Side-chain changes in a minibinder against a Knr4/Smi1-like protein

The starting design was a 73-residue minibinder that rested its second and third helices against a Knr4/Smi1-like domain-containing protein from Bacteroidota. Nothing here was measured; every structure and outcome was predicted.

Target: MTIEAAIEEIKKFWNDEEELPFGLSDNSAHVERLEKEFGRALPEDLKKYVSSFAPSEDFYFLTAGNPTVMYGIDNLKYVQDGYNYDSSSKSELEDWDKGSFIFADEGADPILINMDAPEHGILRLEHGAGNWDYGDVVADDFAQFLLCSAALHHALSNFEEDGIVDDDNGFCLAKNAAKWYFPKMKKWAGDHYEIWCGVFENN

Starting binder: MDEENLKELKEVVEKIFSKEELEEFKPLLNKKIEDFYDIFLFFKNRLGDREKLINNMRRVLRPYYLQYKKYGR

Backbone model:
Amino acid sequence: MTIEAAIEEIKKFWNDEEELPFGLSDNSAHVERLEKEFGRALPEDLKKYVSSFAPSEDFYFLTAGNPTVMYGIDNLKYVQDGYNYDSSSKSELEDWDKGSFIFADEGADPILINMDAPEHGILRLEHGAGNWDYGDVVADDFAQFLLCSAALHHALSNFEEDGIVDDDNGFCLAKNAAKWYFPKMKKWAGDHYEIWCGVFENN
Amino acid sequence: MDEENLKELKEVVEKIFSKEELEEFKPLLNKKIEDFYDIFLFFKNRLGDREKLINNMRRVLRPYYLQYKKYGR
């Protein structure tokens, strides 16, 4: 699935008051800046995301936990304070893989692509693990990540007053949201179904 | 949680939200205080100035507040 196809699929269910911020601007000049800062060509899928789809400002998706913040164009950069750089010592942090490109985070857990191995998909690492060796593959590519993120946001926001029911019966997605979300995610999330649905005990 | 760090976290939160917003957010903030404290320490230990710390905590907490305000969660 292409990013364009994912956005067209999202548009079928997106009903927030705010417009989808993806694909509204041409950021080609920013790609040139990033390639200069990184000292390398960006992988083709990352280049396409940044140049044509990245939002102009930070945008967030609801989740079952910490919201995912999609970085606006000015926050797509080489220096990511706290991850690859310590601004107090003005030095690079040695535990960071220099091939990692952060484009979002979930409660400070960085969401990234490995530019040296983009076929490994979209990763979410754990900020509190003492190193960056722990995390999950959350999507195959940007298209799947955007589609699944938007689907979860829609499920949590647009079916019922309370999107999550957390009671003696467990941590569950609300009934009408679940009837829509879980069947869609079996198709859309594919092998990553547990990442997007496993937290809900009624999945 | 260290008392001085928890006090600083609360001061940072007061820079991010108005008094009115904090009263609305307080139940979730209290429920999730350990999670927010861990995120706070991550940024505090790696960022060199208070404005960067506040801006990063705002990025994390502001969407949480908006989610909580709309859905009570």

On binder helix 2, I39, F42 and F43 covered a patch formed by target Y83, G107, A108, H127 and W132, while R46 paired with target D95. On helix 3, K52 and R59 formed salt bridges with target D81 and D105, and P63 and Y64 lay around target P67. Each design below was compared with its parent sequence, the best one up to that point.

1. Y64I, in helix 3, strongly favored predicted binding. Isoleucine kept the packing against target N66 and P67 but gave up tyrosine's hydrogen bond to N66, suggesting that a compact hydrophobic fit mattered more than that bond. The mutation was carried forward.

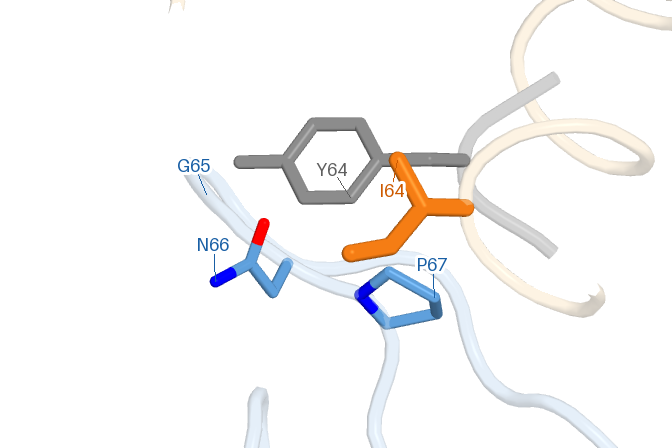
Y64I beside target N66 and P67, with the old side chain gray, the new one orange and target residues blue. Only one of the repeated predictions is pictured each time, with dashes for its possible hydrogen bonds; the text goes by what most predictions agree on, which may be fewer bonds.

2. L9F in helix 1 and N56A in helix 3 together raised predicted affinity. Position 9 had no lasting target contact before or after, and alanine removed a glancing one with target D81. Elsewhere, binder I39 and F43 picked up target H127 and G82. The contacts gave no clear reason to credit either mutation, and both were kept.

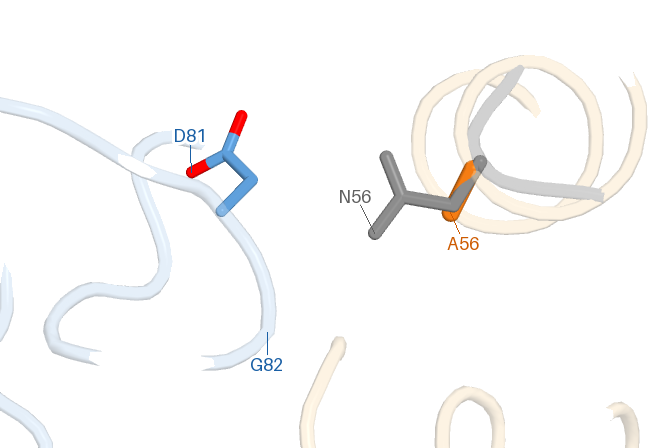
N56A near target D81 and G82.

3. The binder bearing K32R, L47V and A56N was predicted to engage the target more tightly than the parent sequence. In helix 2, R32 turned a marginal contact with target N66 into a hydrogen bond. The smaller loop residue V47 kept target D81 but let go of G82 and D86, and the restored N56 hydrogen-bonded to the target's D81 backbone. The new bonds may have outweighed the lost packing. All three mutations were carried forward.

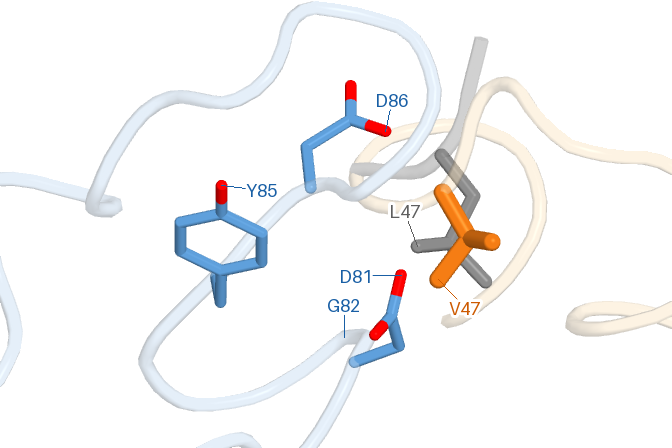
L47V beside target D81, G82 and D86.

4. R46Q, in helix 2, disfavored modelled binding. Arginine had hydrogen-bonded to the target backbone at G82 and Y83, lain against L93 and paired with D95. Glutamine, shorter and neutral, held only G82, and binder R59 also lost its salt bridge to target D105. The parent sequence stayed.

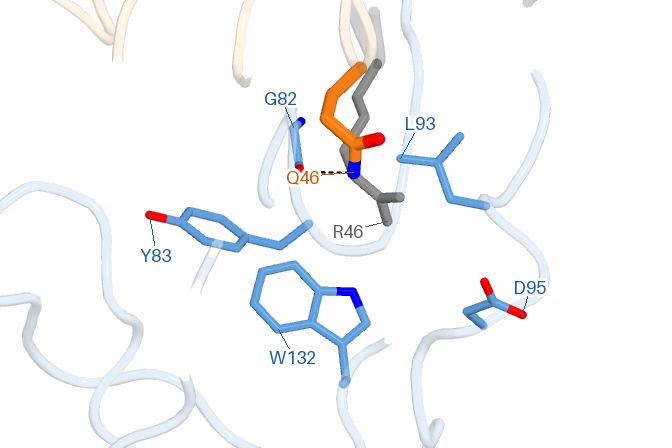
R46Q among target G82, Y83, L93 and D95.

5. R46T lowered predicted affinity and was dropped. Threonine likewise kept target G82 while losing Y83, L93 and D95. Taken together, the two replacements suggested that this site needed arginine's reach and positive charge.

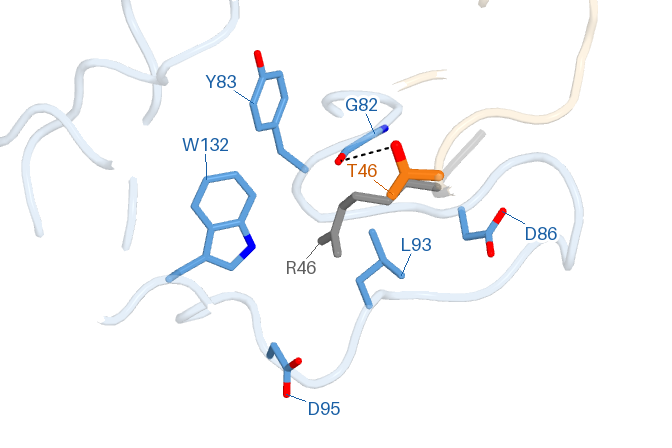
R46T with target G82, Y83, L93 and D95.

6. With F42I, I64Y and Q67W, the binder was expected to hold the target far less tightly than the parent sequence. Binder position 42 lost the aromatic cluster of target Y83, H127 and W132. In helix 3, W67 lost glutamine's contacts with target L62, G65 and P67, and position 64 moved from target N66 to G107 as the whole pose shifted. No single mutation could be blamed, and none was kept.

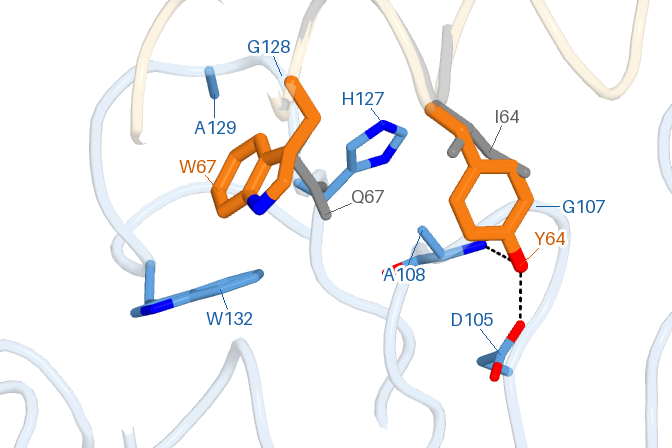
Q67W and I64Y near target D105, G107, H127 and W132, with the old binder overlaid on the new pose.

7. F43Y, N56S and Q67E together strongly disfavored predicted binding and were discarded. Y43 kept its packing and added a hydrogen bond to target Y83. However, S56 no longer reached target D81, and E67 kept target L62 but lost P67 and the G65 backbone bond. Unlike glutamine, a charged glutamate side chain cannot donate a hydrogen bond, which may explain that last loss.

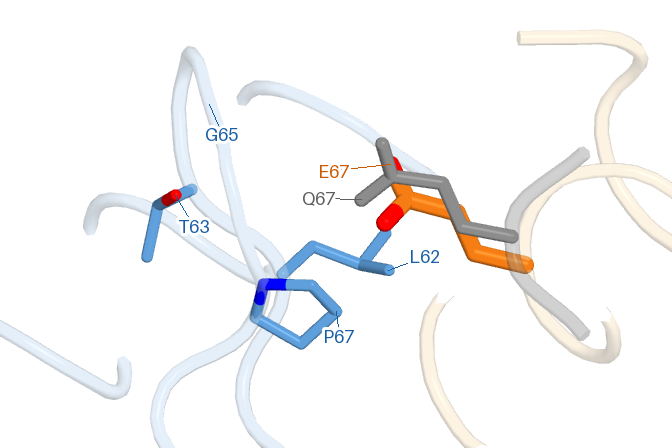
Q67E beside target L62, G65 and P67.

8. F43I, R59A and Y71R sharply lowered computed affinity, and the binder could not be placed reliably. In the parent sequence, which was retained, F43 had touched target Y83 and A108, R59 target V69, Y71 and D105, and binder Y71 target L62 and S157. Removing aromatic rings and a salt bridge across both helices was probably too much at once.

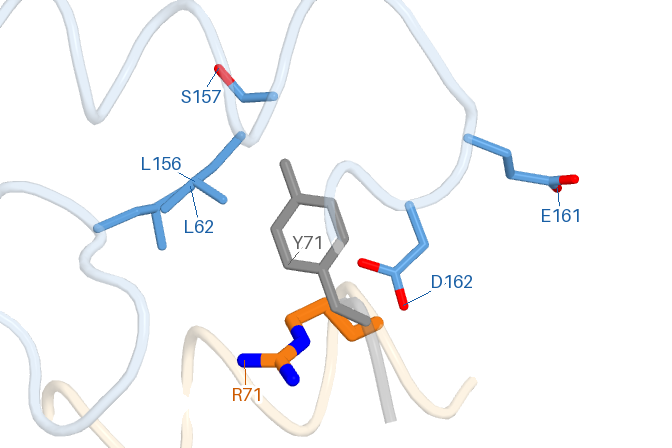
Binder Y71R, overlaid on the parent's pose, near target L62, L156 and S157.

9. The binder carrying F42M, D49E and R59F was predicted to bind far more weakly than the parent sequence and was set aside. Its placement was too uncertain to read new contacts. Loop residue D49 had only grazed target D86 and S88, so the likelier causes were removing F42's ring from the target's aromatic cluster and R59's charge from beside target D105.

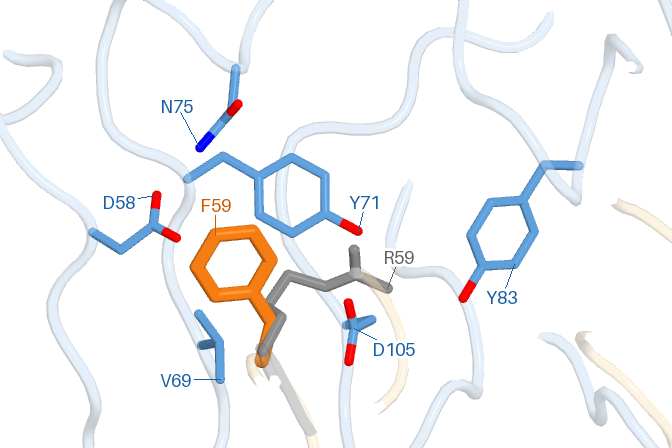
R59F, superimposed on the parent's pose, near target V69, Y71 and D105.

10. G48M and D49Y, in the loop between the binding helices, weighed heavily against modelled binding and were not kept. Both new residues packed against target S88 and made backbone hydrogen bonds to it, but glycine's bond to target D86 disappeared. Binder I39, F42 and R59 also lost packing. Glycine permits unusual backbone angles, so replacing it may have changed how the helices sat.

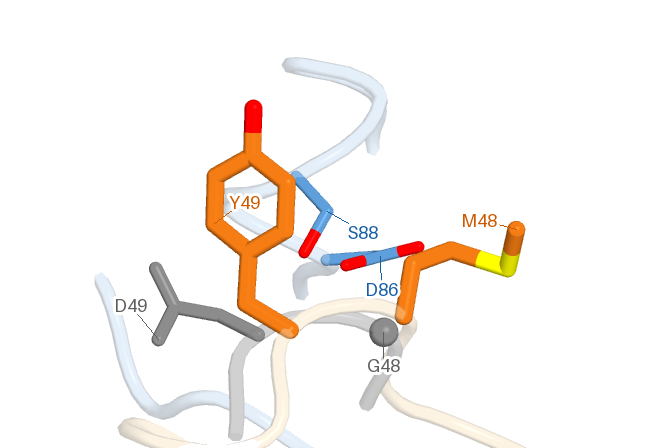
G48M and D49Y beside target D86 and S88.

11. F43Y with R59K reduced predicted affinity, so the parent sequence stood. Y43 again added a hydrogen bond to target Y83. K59 only brushed target D58, V69 and N75, losing arginine's packing and its bridge to D105. Positive charge alone seemed insufficient there, although a cost from the tyrosine hydroxyl could not be excluded.

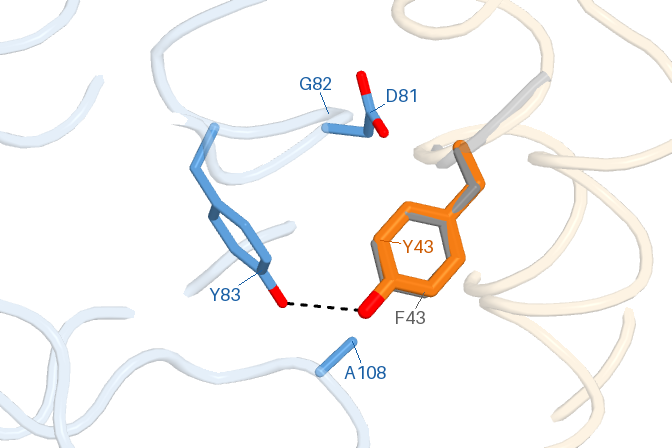
F43Y beside target G82, Y83 and A108.

12. The binder bearing I39F, V47Y and N56K engaged the target far less tightly than the parent sequence in the prediction, with no dependable pose. I39 had rested on target G107, while V47 and N56 had met target D81. All three replacements were larger, making crowding a plausible cause. None was carried forward.

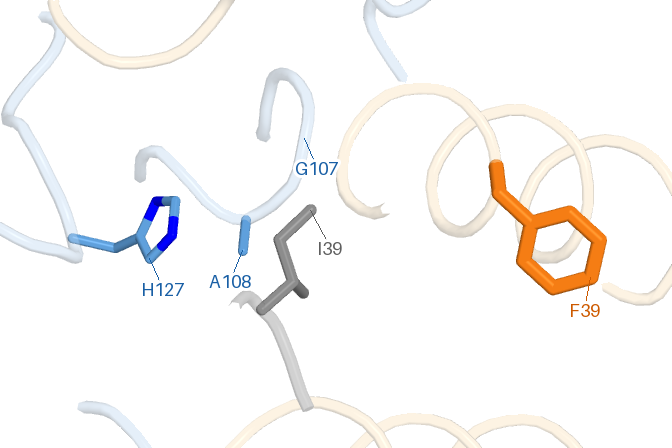
I39F, placed on the parent's pose, near target G107, A108 and H127.

13. K52S, R59K and I64Y, all in helix 3, strongly disfavored computed binding and were dropped. S52 hydrogen-bonded to target D81 and S87, and this time K59 kept the bridge to target D105 while bonding to target Y71 and Y83. Y64 traded target N66 for P67, and binder V60, P63 and L66 lost packing. The added polar contacts apparently did not compensate, and a penalty for tyrosine would fit design 1.

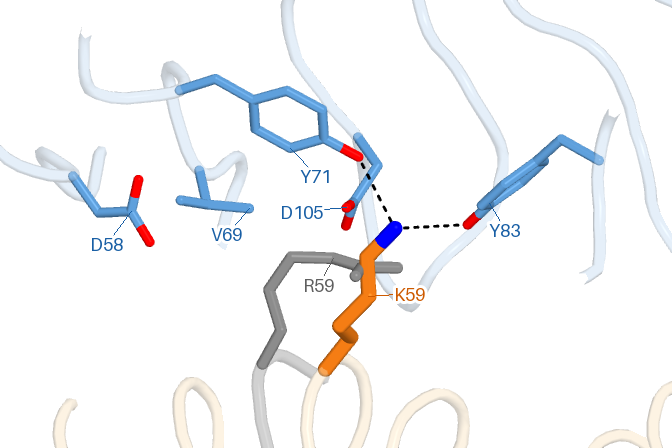
R59K among target V69, Y71, Y83 and D105.

14. P63Y, in helix 3, left predicted affinity about unchanged. Tyrosine kept target Y60 and V69 and exchanged P67 for D58, while binder R59 switched its salt bridge from target D105 to D58. Gains and losses seemed to cancel, and proline stayed.

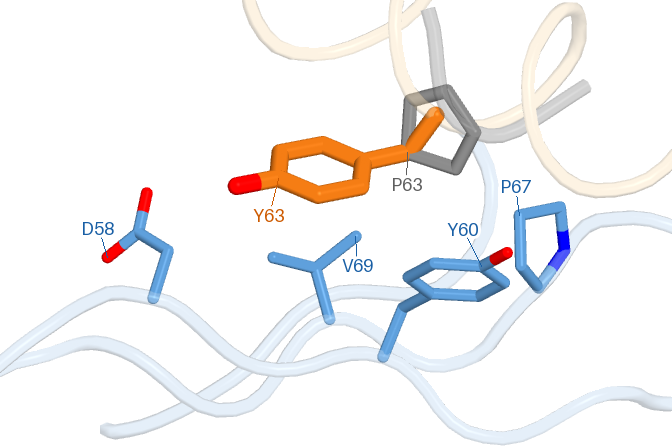
P63Y among target D58, Y60, P67 and V69.

15. With I39E and L66Y, the binder was modelled as gripping the target much less tightly than the parent sequence. Packing against target G107 by position 39, and against target Y60 by position 66 in helix 3, dwindled to faint contact. A carboxylate probably suited the G107 surface poorly, and tyrosine may have fitted less well than leucine. Neither was kept.

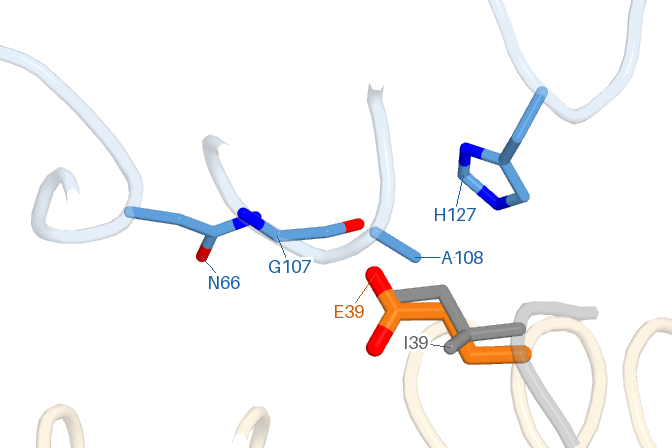
I39E near target N66, G107 and H127.

16. F43L, in helix 2, strongly disfavored predicted binding on its own and was rejected. Leucine lost the ring's contacts with target Y83 and A108, and binder N56 and I64 lost their holds on target D81 and N66. Hydrophobicity alone appeared insufficient without phenylalanine's reach and flat face.

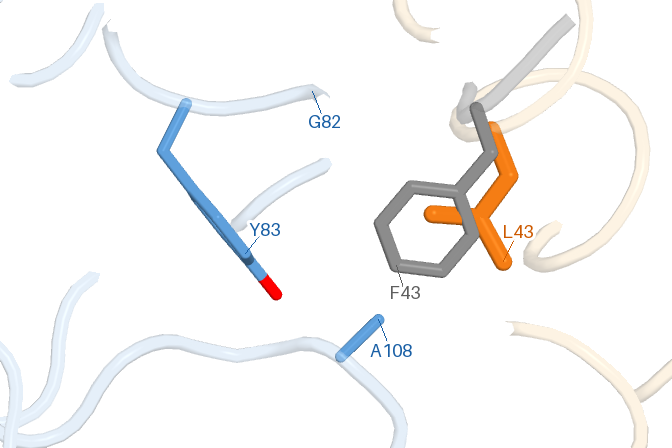
F43L beside target G82, Y83 and A108.

The best sequence overall was design 3, which carried L9F, K32R, L47V and Y64I. It had a confidently modelled interface and was predicted to bind far better than the start.

Final binder: MDEENLKEFKEVVEKIFSKEELEEFKPLLNKRIEDFYDIFLFFKNRVGDREKLINNMRRVLRPIYLQYKKYGR

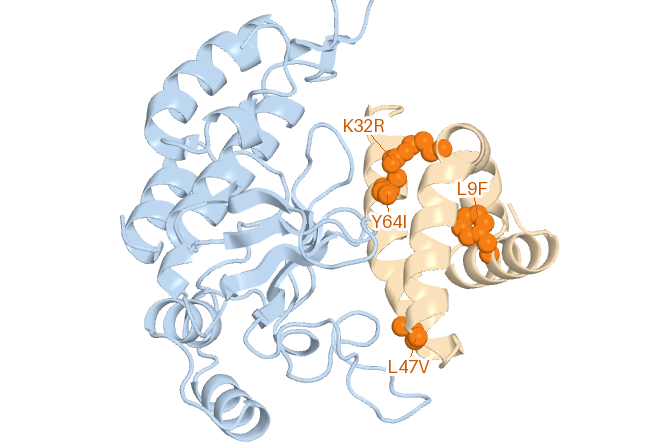
The final complex, with the target pale blue, the binder pale orange and side chains that differ from the start as orange spheres.

For this target, the predictions most clearly favored three binder residues: phenylalanine at 43 against target Y83 and A108, arginine at 46 reaching target D95 and the G82 and Y83 backbone, and isoleucine over tyrosine at 64 beside target N66. Position 63 accepted proline or tyrosine.

Less directly, the combined mutations supported binder F42 in the target's aromatic cluster, I39 on target G107, R59 by target D105, L66 on target Y60, glycine at 48, and amides at 56 and 67 to bond with the target backbone. The predictions argued against shrinking the aromatic anchors, shortening R46, adding bulk to the loop, placing acids at 39 or 67, or trading close packing for extra hydrogen bonds.